# Changing a nanobody against a DUF3572 domain-containing protein

The target is a DUF3572 domain-containing protein from unclassified Bosea.

Target sequence: MTERVVVRVVSAGQVDAAERLAITALGWISADIDRIGGFIDRTGIRADRIRQAAGSRDFLLGVLEHVMSDEEWLLMPFCAVSKASPREVCEARDVLASPYRIKHGSAENLVPKILPRRGFS

Starting nanobody, numbered sequentially along the chain: EVQLVESGGGLVQPGGSLRLSCAASGSISDIDSMAWYRQAPGKGRELVAGILLDIIIKYADSVKGRFTISRDNAKNTLYLQMNSLRPEDTAVYYCAFVGWDPRRGRVSSYWGQGTLVTVSS

Modelled complex:
């Protein structure tokens, strides 16, 4: 029985909750045309890339990082409508950014000390 | 400069229909999102319907089943078919686009000047 020690203590439930919060943030950005414009302009991610990338962990990380980039106009208003605290958003971003121990069905992904290369840029 | 021109507003009786159009002109290309907003007197602006990030079609709950958003990408034109109109739909309707602005070298959002829809009871 092999136990992998991860510096960040992250469960599958925490990853799922972080991804759900990021998806909520994407929906909130998508409901306002000015928020969409700011998202695309700041991140460089175009609509055609979004269709291909939607749901990937790297994309969802980028969504939370964008929300956190502007406390007054993004983070605090998002927290107000989503009922998440700024701390919860920060924790979700940290969860998606970090390696973590995982155990799942047909493939056991051993997350190395080096974060896997997965990117949208 | 990019200009959005709304048309199709007017006076209509309850239960009637109108079709709004919004055409983009100028140097905008690669339209990522298109939406209709409305603002009733003394109220804030609200999203009515949007084709957001080229894949998400969203309607305000108050118009679902009555309004249909559509677009003609070849003409950079956005439409809103409004059926079963009610007095509470009375508002100035604005279109908004997000797209690449080659003159500014960035993604920008643009707003039309509005078209008045009056539904008299």
């Amino acid at each position: 029985m092999t136990e992998r020690v991860v510096v960040r203590v992250v469960s599958a439930g925490q990853v799922d909750a972080a991804e759900r919060l990021a998806i909520t943030a994407l929906g909130w950005i998508s409901a306002d045309i000015d928020r969409i414009g700011g998202f695309i302009d700041r991140t460089g991610i175009r609509a055609d890339r979004i269709r291909q990338a939607a749901g990937s962990r790297d994309f969802l990380l980028g969504v939370l990082e964008h929300v956190m980039s502007d406390e007054e106009w993004l983070l605090m208003p998002f927290c107000a409508v989503s009922k998440a605290s700024p701390r919860e958003v920060c924790e979700a971003r940290d969860v998606l950014a970090s390696p973590y121990r995982i155990k799942h069905g047909s493939a056991e992904n051993l997350v190395p000390k080096i974060l896997p290369r997965r990117g949208f840029s | 400069e990019v200009q959005l021109v709304e048309s199709g507003g007017g006076l209509v009786q309850p239960g009637g229909s109108l079709r709004l159009s919004c055409a983009a002109s100028g140097s905008i290309s690669d339209i990522d999102s298109m939406a209709w907003y409305r603002q009733a007197p003394g109220k804030g602006r609200e999203l009515v319907a949007g084709i957001l990030l080229d894949i998400i079609i969203k309607y305000a709950d108050s118009v679902k089943g009555r309004f249909t958003i559509s677009r003609d990408n070849a003409k950079n034109t956005l439409y809103l078919q409004m059926n079963s109109l009610r007095p509470e739909d009375t508002a100035v309707y604005y279109c908004a686009f997000v797209g690449w602005d080659p003159r500014r070298g960035r993604v920008s959002s643009y707003w039309g000047q509005g078209t008045l829809v009056t539904v008299s009871s």

Nothing here was tested in the laboratory: the structures and the effects on binding alike were computed by a structure prediction model.

1. The first parent was the starting nanobody, and each later parent was the best design so far. This variant carried two replacements, serine 33 to phenylalanine in the first binding loop (CDR1) and arginine 106 to lysine in the third (CDR3). It was a better predicted binder and became the parent. Ser33 had touched only the target's Ile36; Phe33 lay against the target's Ser30 and Ile36. Arg106 had made slight contact with the target's Asp41, and Lys106 made none that lasted. The pose shifted, costing binder Asp32 its salt bridge with the target's Arg46 while bringing binder Leu52 to the target's Ile40. A large aromatic ring probably covers this greasy surface better than a small polar serine, though the pair alone cannot divide the credit.

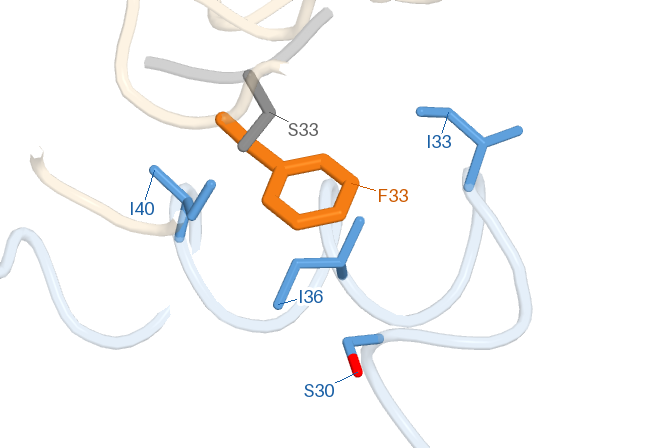
Serine 33 to phenylalanine in CDR1, with the old side chain gray, the new one orange and target residues Ser30, Ile33, Ile36 and Ile40 blue. In every panel, a dashed line is a polar contact in that particular model; the text counts only contacts that most of the models share.

2. The next replacement was aspartate 54 to tyrosine, in the second binding loop (CDR2). The variant was a poorer predicted binder, so the parent stayed. Asp54 had only grazed the target's Arg51, whereas Tyr54 rested on the target's Ala47. Binder Asp30 also moved close to the target's Asp48, and repulsion between these two negative charges may have offset the new contact.

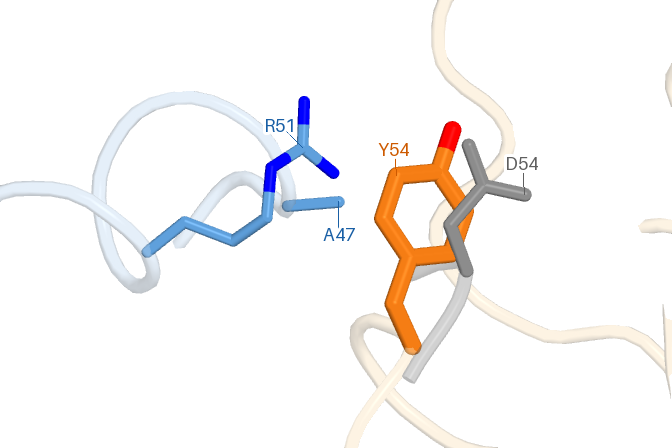
Aspartate 54 to tyrosine in CDR2, near target residues Ala47 and Arg51.

3. Three replacements came together: leucine 52 to valine and lysine 58 to methionine, both in CDR2, and alanine 96 to leucine in CDR3. The result was a much poorer predicted binder, and the parent was kept. In the parent, Leu52 sat among the target's Ile36, Ile40 and Phe59, Lys58 lay along Gly27, and Ala96 lightly met Ile33. The model could not place the variant reliably, so its new contacts cannot be read. Valine may be too small to fill the space leucine occupied, but the loss cannot be assigned to any one of the three.

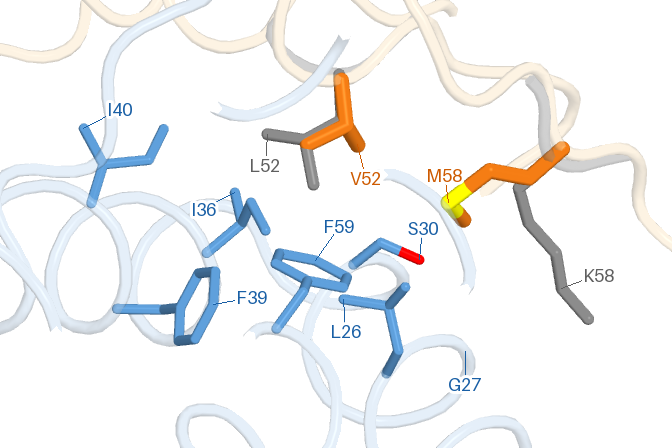
Leucine 52 to valine and lysine 58 to methionine, laid onto the parent's pose, near target residues Leu26, Ile36, Ile40 and Phe59.

4. In CDR3, the replacement was valine 107 to alanine. This variant, too, was a poorer predicted binder, and the parent remained in place. Val107 had rested against the target's Asp41; the alanine variant had no dependable predicted pose to compare. Alanine's smaller side chain probably left less surface to hold the target here.

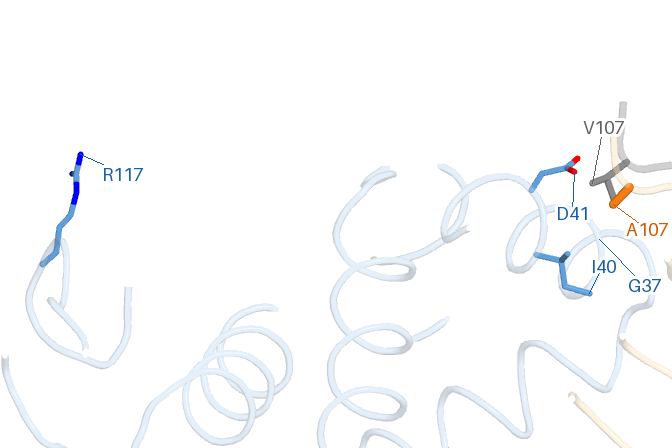
Valine 107 to alanine in CDR3, near target residues Gly37, Ile40 and Asp41.

5. Serine 29 to leucine, in CDR1, was tried next. It gave a poorer predicted binder, and the parent did not change. Neither Ser29 nor Leu29 held a lasting contact with the target. Nearby, binder Asp32 regained its salt bridge with the target's Arg46 and used its side chain to hydrogen-bond to the backbone of Ala47. Those gains point the other way, so the contacts do not explain the loss.

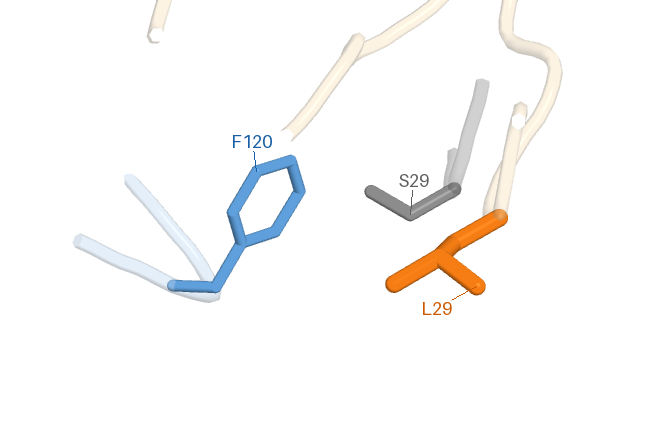
Serine 29 to leucine in CDR1, with target residue Phe120 drawn.

6. Two CDR2 replacements were paired: leucine 53 to isoleucine and isoleucine 55 to valine. Together they made a poorer predicted binder, leaving the parent as it was. Leu53 had reached the target's Ile45, Arg46, Ala47 and Ile50. Ile53 kept only the last two, though its backbone gained a hydrogen bond to Arg51. Val55 kept Arg51, lost Ile50 and met Ala54. The reduced greasy contact may account for the result, but the two effects were not separated.

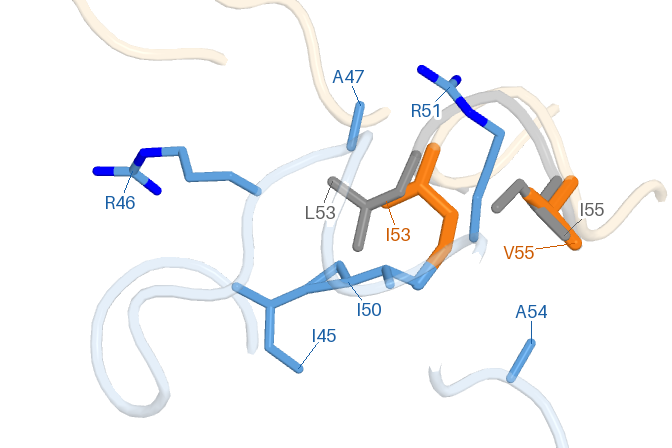
Leucine 53 to isoleucine and isoleucine 55 to valine in CDR2, near target residues Ile45, Ala47, Ile50 and Arg51.

7. The replacement here was aspartate 30 to valine, in CDR1. Predicted binding was essentially unchanged, and the parent was retained. Asp30 had no lasting contact, while Val30 lay against the target's Arg46 and Asp48 and made a backbone hydrogen bond to Arg46. Binder Asp32 again formed a salt bridge with Arg46. A greasy side chain beside two charged residues may add little, which would fit the flat result.

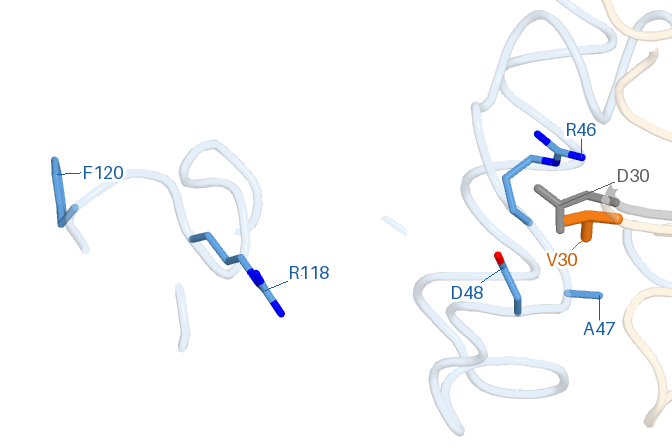
Aspartate 30 to valine in CDR1, near target residues Arg46, Ala47 and Asp48.

8. Leucine 52 to isoleucine returned to the middle of CDR2. As a predicted binder the variant was on a par with the parent, which was not replaced. Leu52 had touched the target's Ile36, Ile40 and Phe59; Ile52 turned to Leu26 and Ser30 instead. Binder Leu53 picked up Phe59, while binder Tyr37 lost Ile33. One greasy side chain of the same size stood in for another, and the gains and losses appear to have balanced.

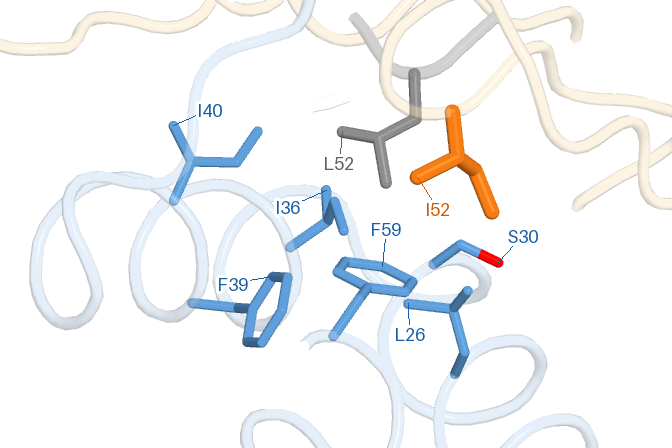
Leucine 52 to isoleucine in CDR2, near target residues Leu26, Ser30, Ile36, Ile40 and Phe59.

9. Position 33 was revisited alone, with phenylalanine 33 to valine. This was a much poorer predicted binder, and the parent kept its phenylalanine. Phe33 had covered the target's Ser30 and Ile36; with Val33 the model found no pose it could trust. Valine is greasy but much smaller, which suggests that size matters here as well as greasiness.

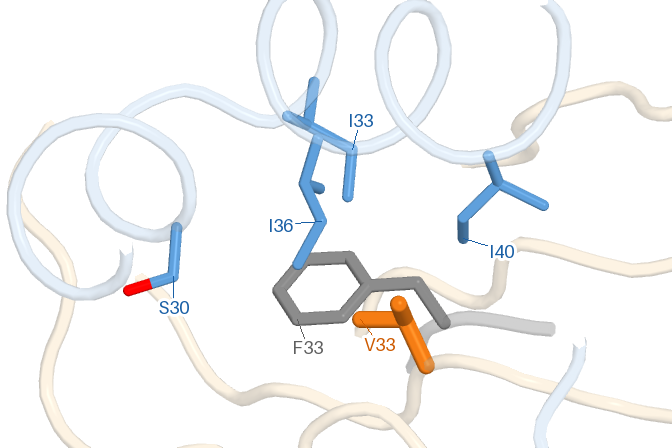
Phenylalanine 33 to valine in CDR1, near target residues Ser30, Ile33, Ile36 and Ile40.

10. Three CDR2 replacements followed as a set: leucine 52 to phenylalanine, isoleucine 55 to valine and lysine 58 to phenylalanine. The variant was neither a better nor a poorer predicted binder, so the parent stood. Phe52 kept all of Leu52's contacts and added the target's Phe39. Val55 added Ala47 to Ile50 and Arg51, and Phe58 reached Leu26 as well as Gly27. More contact brought no predicted gain, perhaps because one replacement offset another; the set cannot show which.

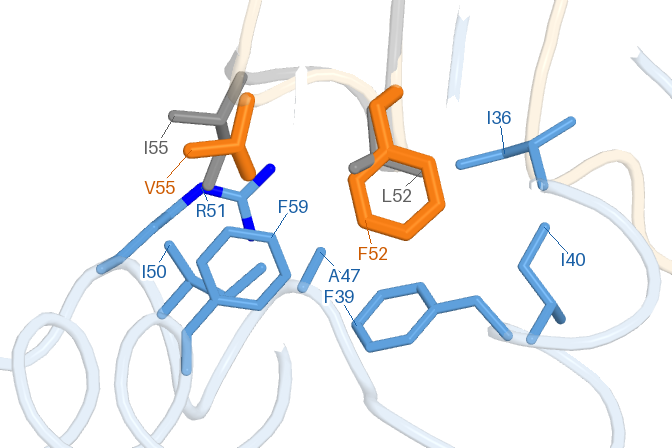
Leucine 52 to phenylalanine and isoleucine 55 to valine in CDR2, near target residues Ile36, Phe39, Ile40, Ile50 and Phe59.

11. Tryptophan 100 to glutamate changed a CDR3 residue with no lasting contact of its own. The variant was a poorer predicted binder, and the parent held. Glu100 formed a salt bridge with the target's Arg46, and binder Asp32 formed another with the same residue. These opposite charges should attract, so the visible contacts leave the loss unexplained.

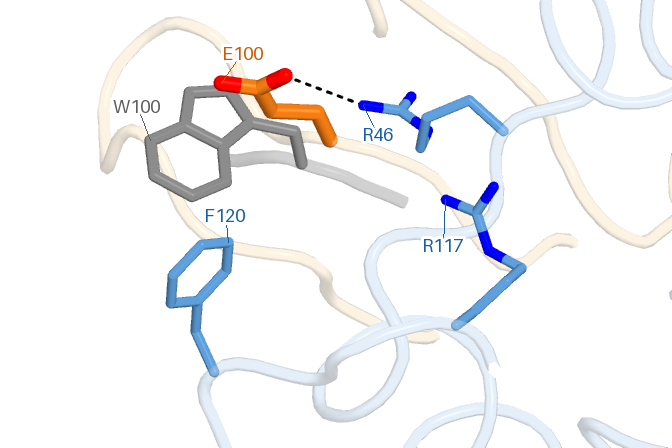
Tryptophan 100 to glutamate in CDR3, near target residue Arg46.

12. Leucine 52 to isoleucine reappeared, now joined by isoleucine 56 to phenylalanine, also in CDR2. Predicted binding again came out level with the parent, which was kept. Ile52 moved to the target's Leu26 and Ser30, as it had alone. Phe56 retained Ile56's contacts with Leu26 and Phe59 and added Leu60, while binder Tyr37 lost Ile33. The larger ring found greasy neighbors, but its extra reach seems to have added little.

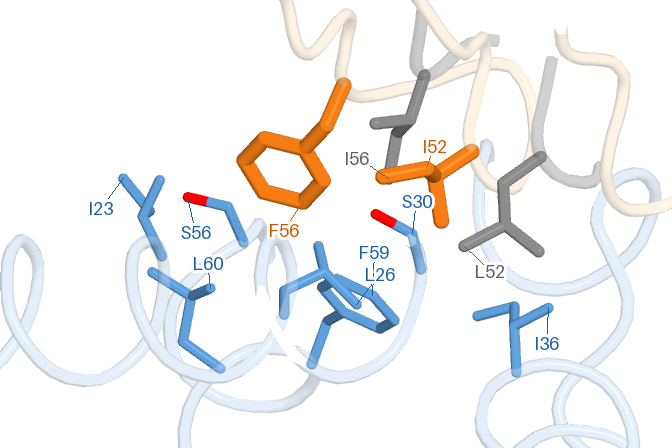
Leucine 52 to isoleucine and isoleucine 56 to phenylalanine in CDR2, near target residues Leu26, Ser30, Phe59 and Leu60.

13. Next came aspartate 32 to leucine, in CDR1. It was a poorer predicted binder, so aspartate stayed in the parent. Asp32 had touched the target's Ile40; Leu32 touched both Ile40 and Ala47. Elsewhere, binder Leu47 lost Ser30 and binder Leu53 lost Ala47. Those losses may have outweighed the added greasy contact.

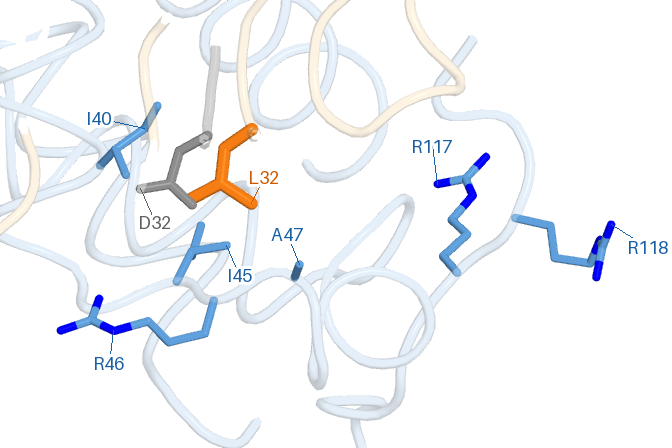
Aspartate 32 to leucine in CDR1, near target residues Ile40, Ile45, Arg46 and Ala47.

14. Position 53 in CDR2 was changed again, this time leucine 53 to tyrosine. The variant was a better predicted binder and became the new parent. Leu53 had met the target's Ile45, Arg46, Ala47 and Ile50. Tyr53 kept all four, added Phe39, Ile40 and Phe59, and used its side chain to hydrogen-bond to the backbone of Ile45. Tyrosine probably suits this spot because its broad ring covers greasy residues while its hydroxyl group can hydrogen-bond.

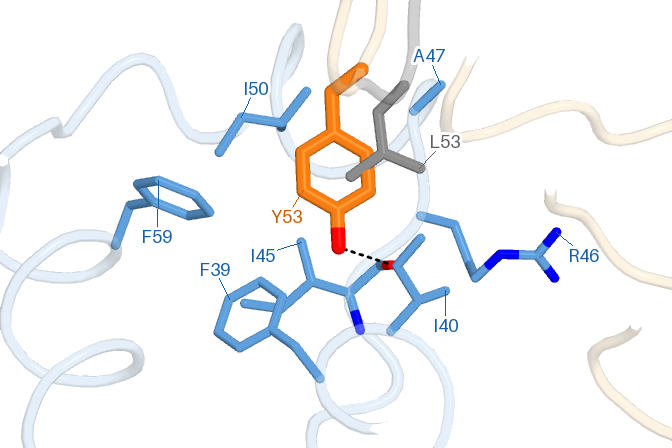
Leucine 53 to tyrosine in CDR2, near target residues Phe39, Ile40, Ile45, Ile50 and Phe59.

15. With Tyr53 in place, lysine 58 was replaced by leucine at the far end of CDR2. This was a better predicted binder, and Leu58 was carried forward. Lys58 had lain along the target's Gly27, whereas Leu58 settled on Leu26. Binder Tyr53 gave up Phe39 and Ile40 in the process. Pairing leucine with leucine likely suits this greasy patch better than burying part of a charged lysine.

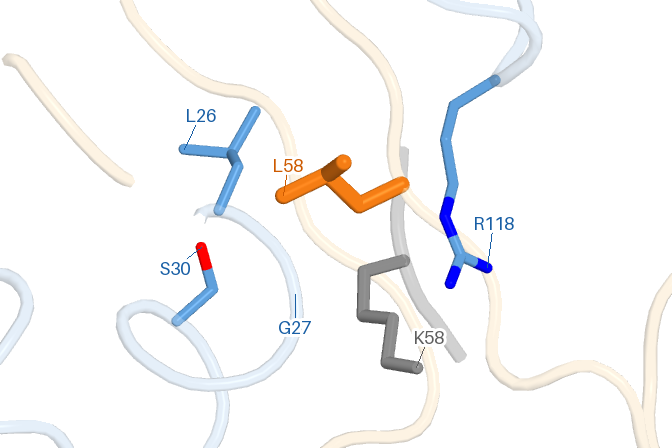
Lysine 58 to leucine in CDR2, near target residues Leu26, Gly27 and Ser30.

16. Three replacements were combined: aspartate 32 to lysine in CDR1, aspartate 54 to glycine in CDR2 and valine 107 to isoleucine in CDR3. The variant was a better predicted binder, and all three were kept. Lys32 still touched the target's Ile40, as Asp32 had. Neither Asp54 nor Gly54 held a lasting contact. Ile107 touched the same Ile40 and Asp41 as Val107. Isoleucine's slightly greater bulk may help, but the contacts hardly changed and the three were never separated.

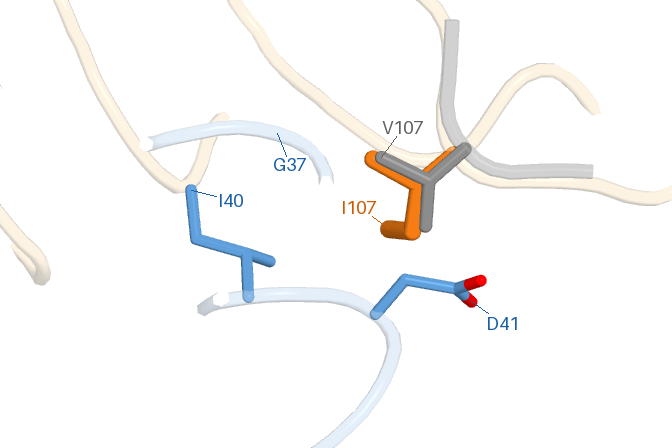
Valine 107 to isoleucine in CDR3, near target residues Gly37, Ile40 and Asp41.

That last variant was the best design overall, and a far better predicted binder than the starting nanobody. It differs from the start at positions 32, 33, 53, 54, 58, 106 and 107.

Final nanobody: EVQLVESGGGLVQPGGSLRLSCAASGSISDIKFMAWYRQAPGKGRELVAGILYGIIILYADSVKGRFTISRDNAKNTLYLQMNSLRPEDTAVYYCAFVGWDPRRGKISSYWGQGTLVTVSS

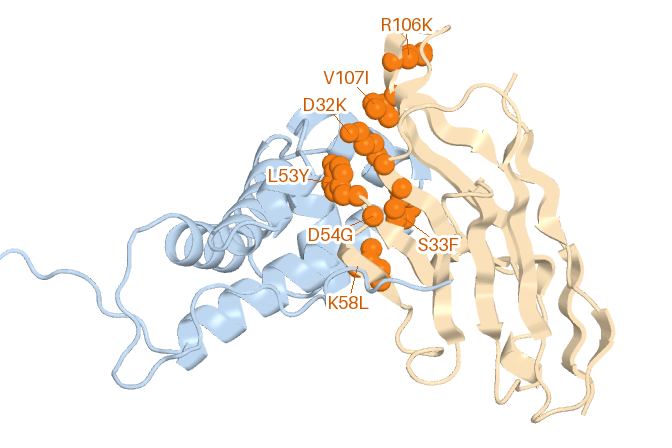
The whole final complex, with the target pale blue, the nanobody pale orange and the side chains that differ from the start shown as orange spheres.

What this target wants, as far as the predictions go, is a broad greasy surface with a few polar touches. Binder position 33 favors a large aromatic: phenylalanine sits against the target's Ile33 and Ile36, and valine was much poorer. Position 53 favors tyrosine over leucine, facing Ile45, Ile50 and Phe59. Position 58 favors leucine against Leu26. Position 52 needs a greasy side chain, but isoleucine matched leucine, and phenylalanine did no harm within a set. Isoleucines 55 and 56 also line this surface, though their replacements were tested only in combination.

At position 107, alanine was poorer than valine; isoleucine appeared in the best design, but its own share is unknown. Position 32 did not favor leucine, while lysine was accepted alongside two other changes. Position 54 did not favor tyrosine, and glycine was likewise accepted only in company. Tyr37, Leu47, Val98 and Trp111 support the final interface but were never varied.

The predictions advise against shrinking the side chains at 33 and 107. They also caution against chasing the target's Arg46 with charge: variants that gained salt bridges there were often no better, and sometimes poorer. Nor did extra contacts reliably mean stronger predicted binding.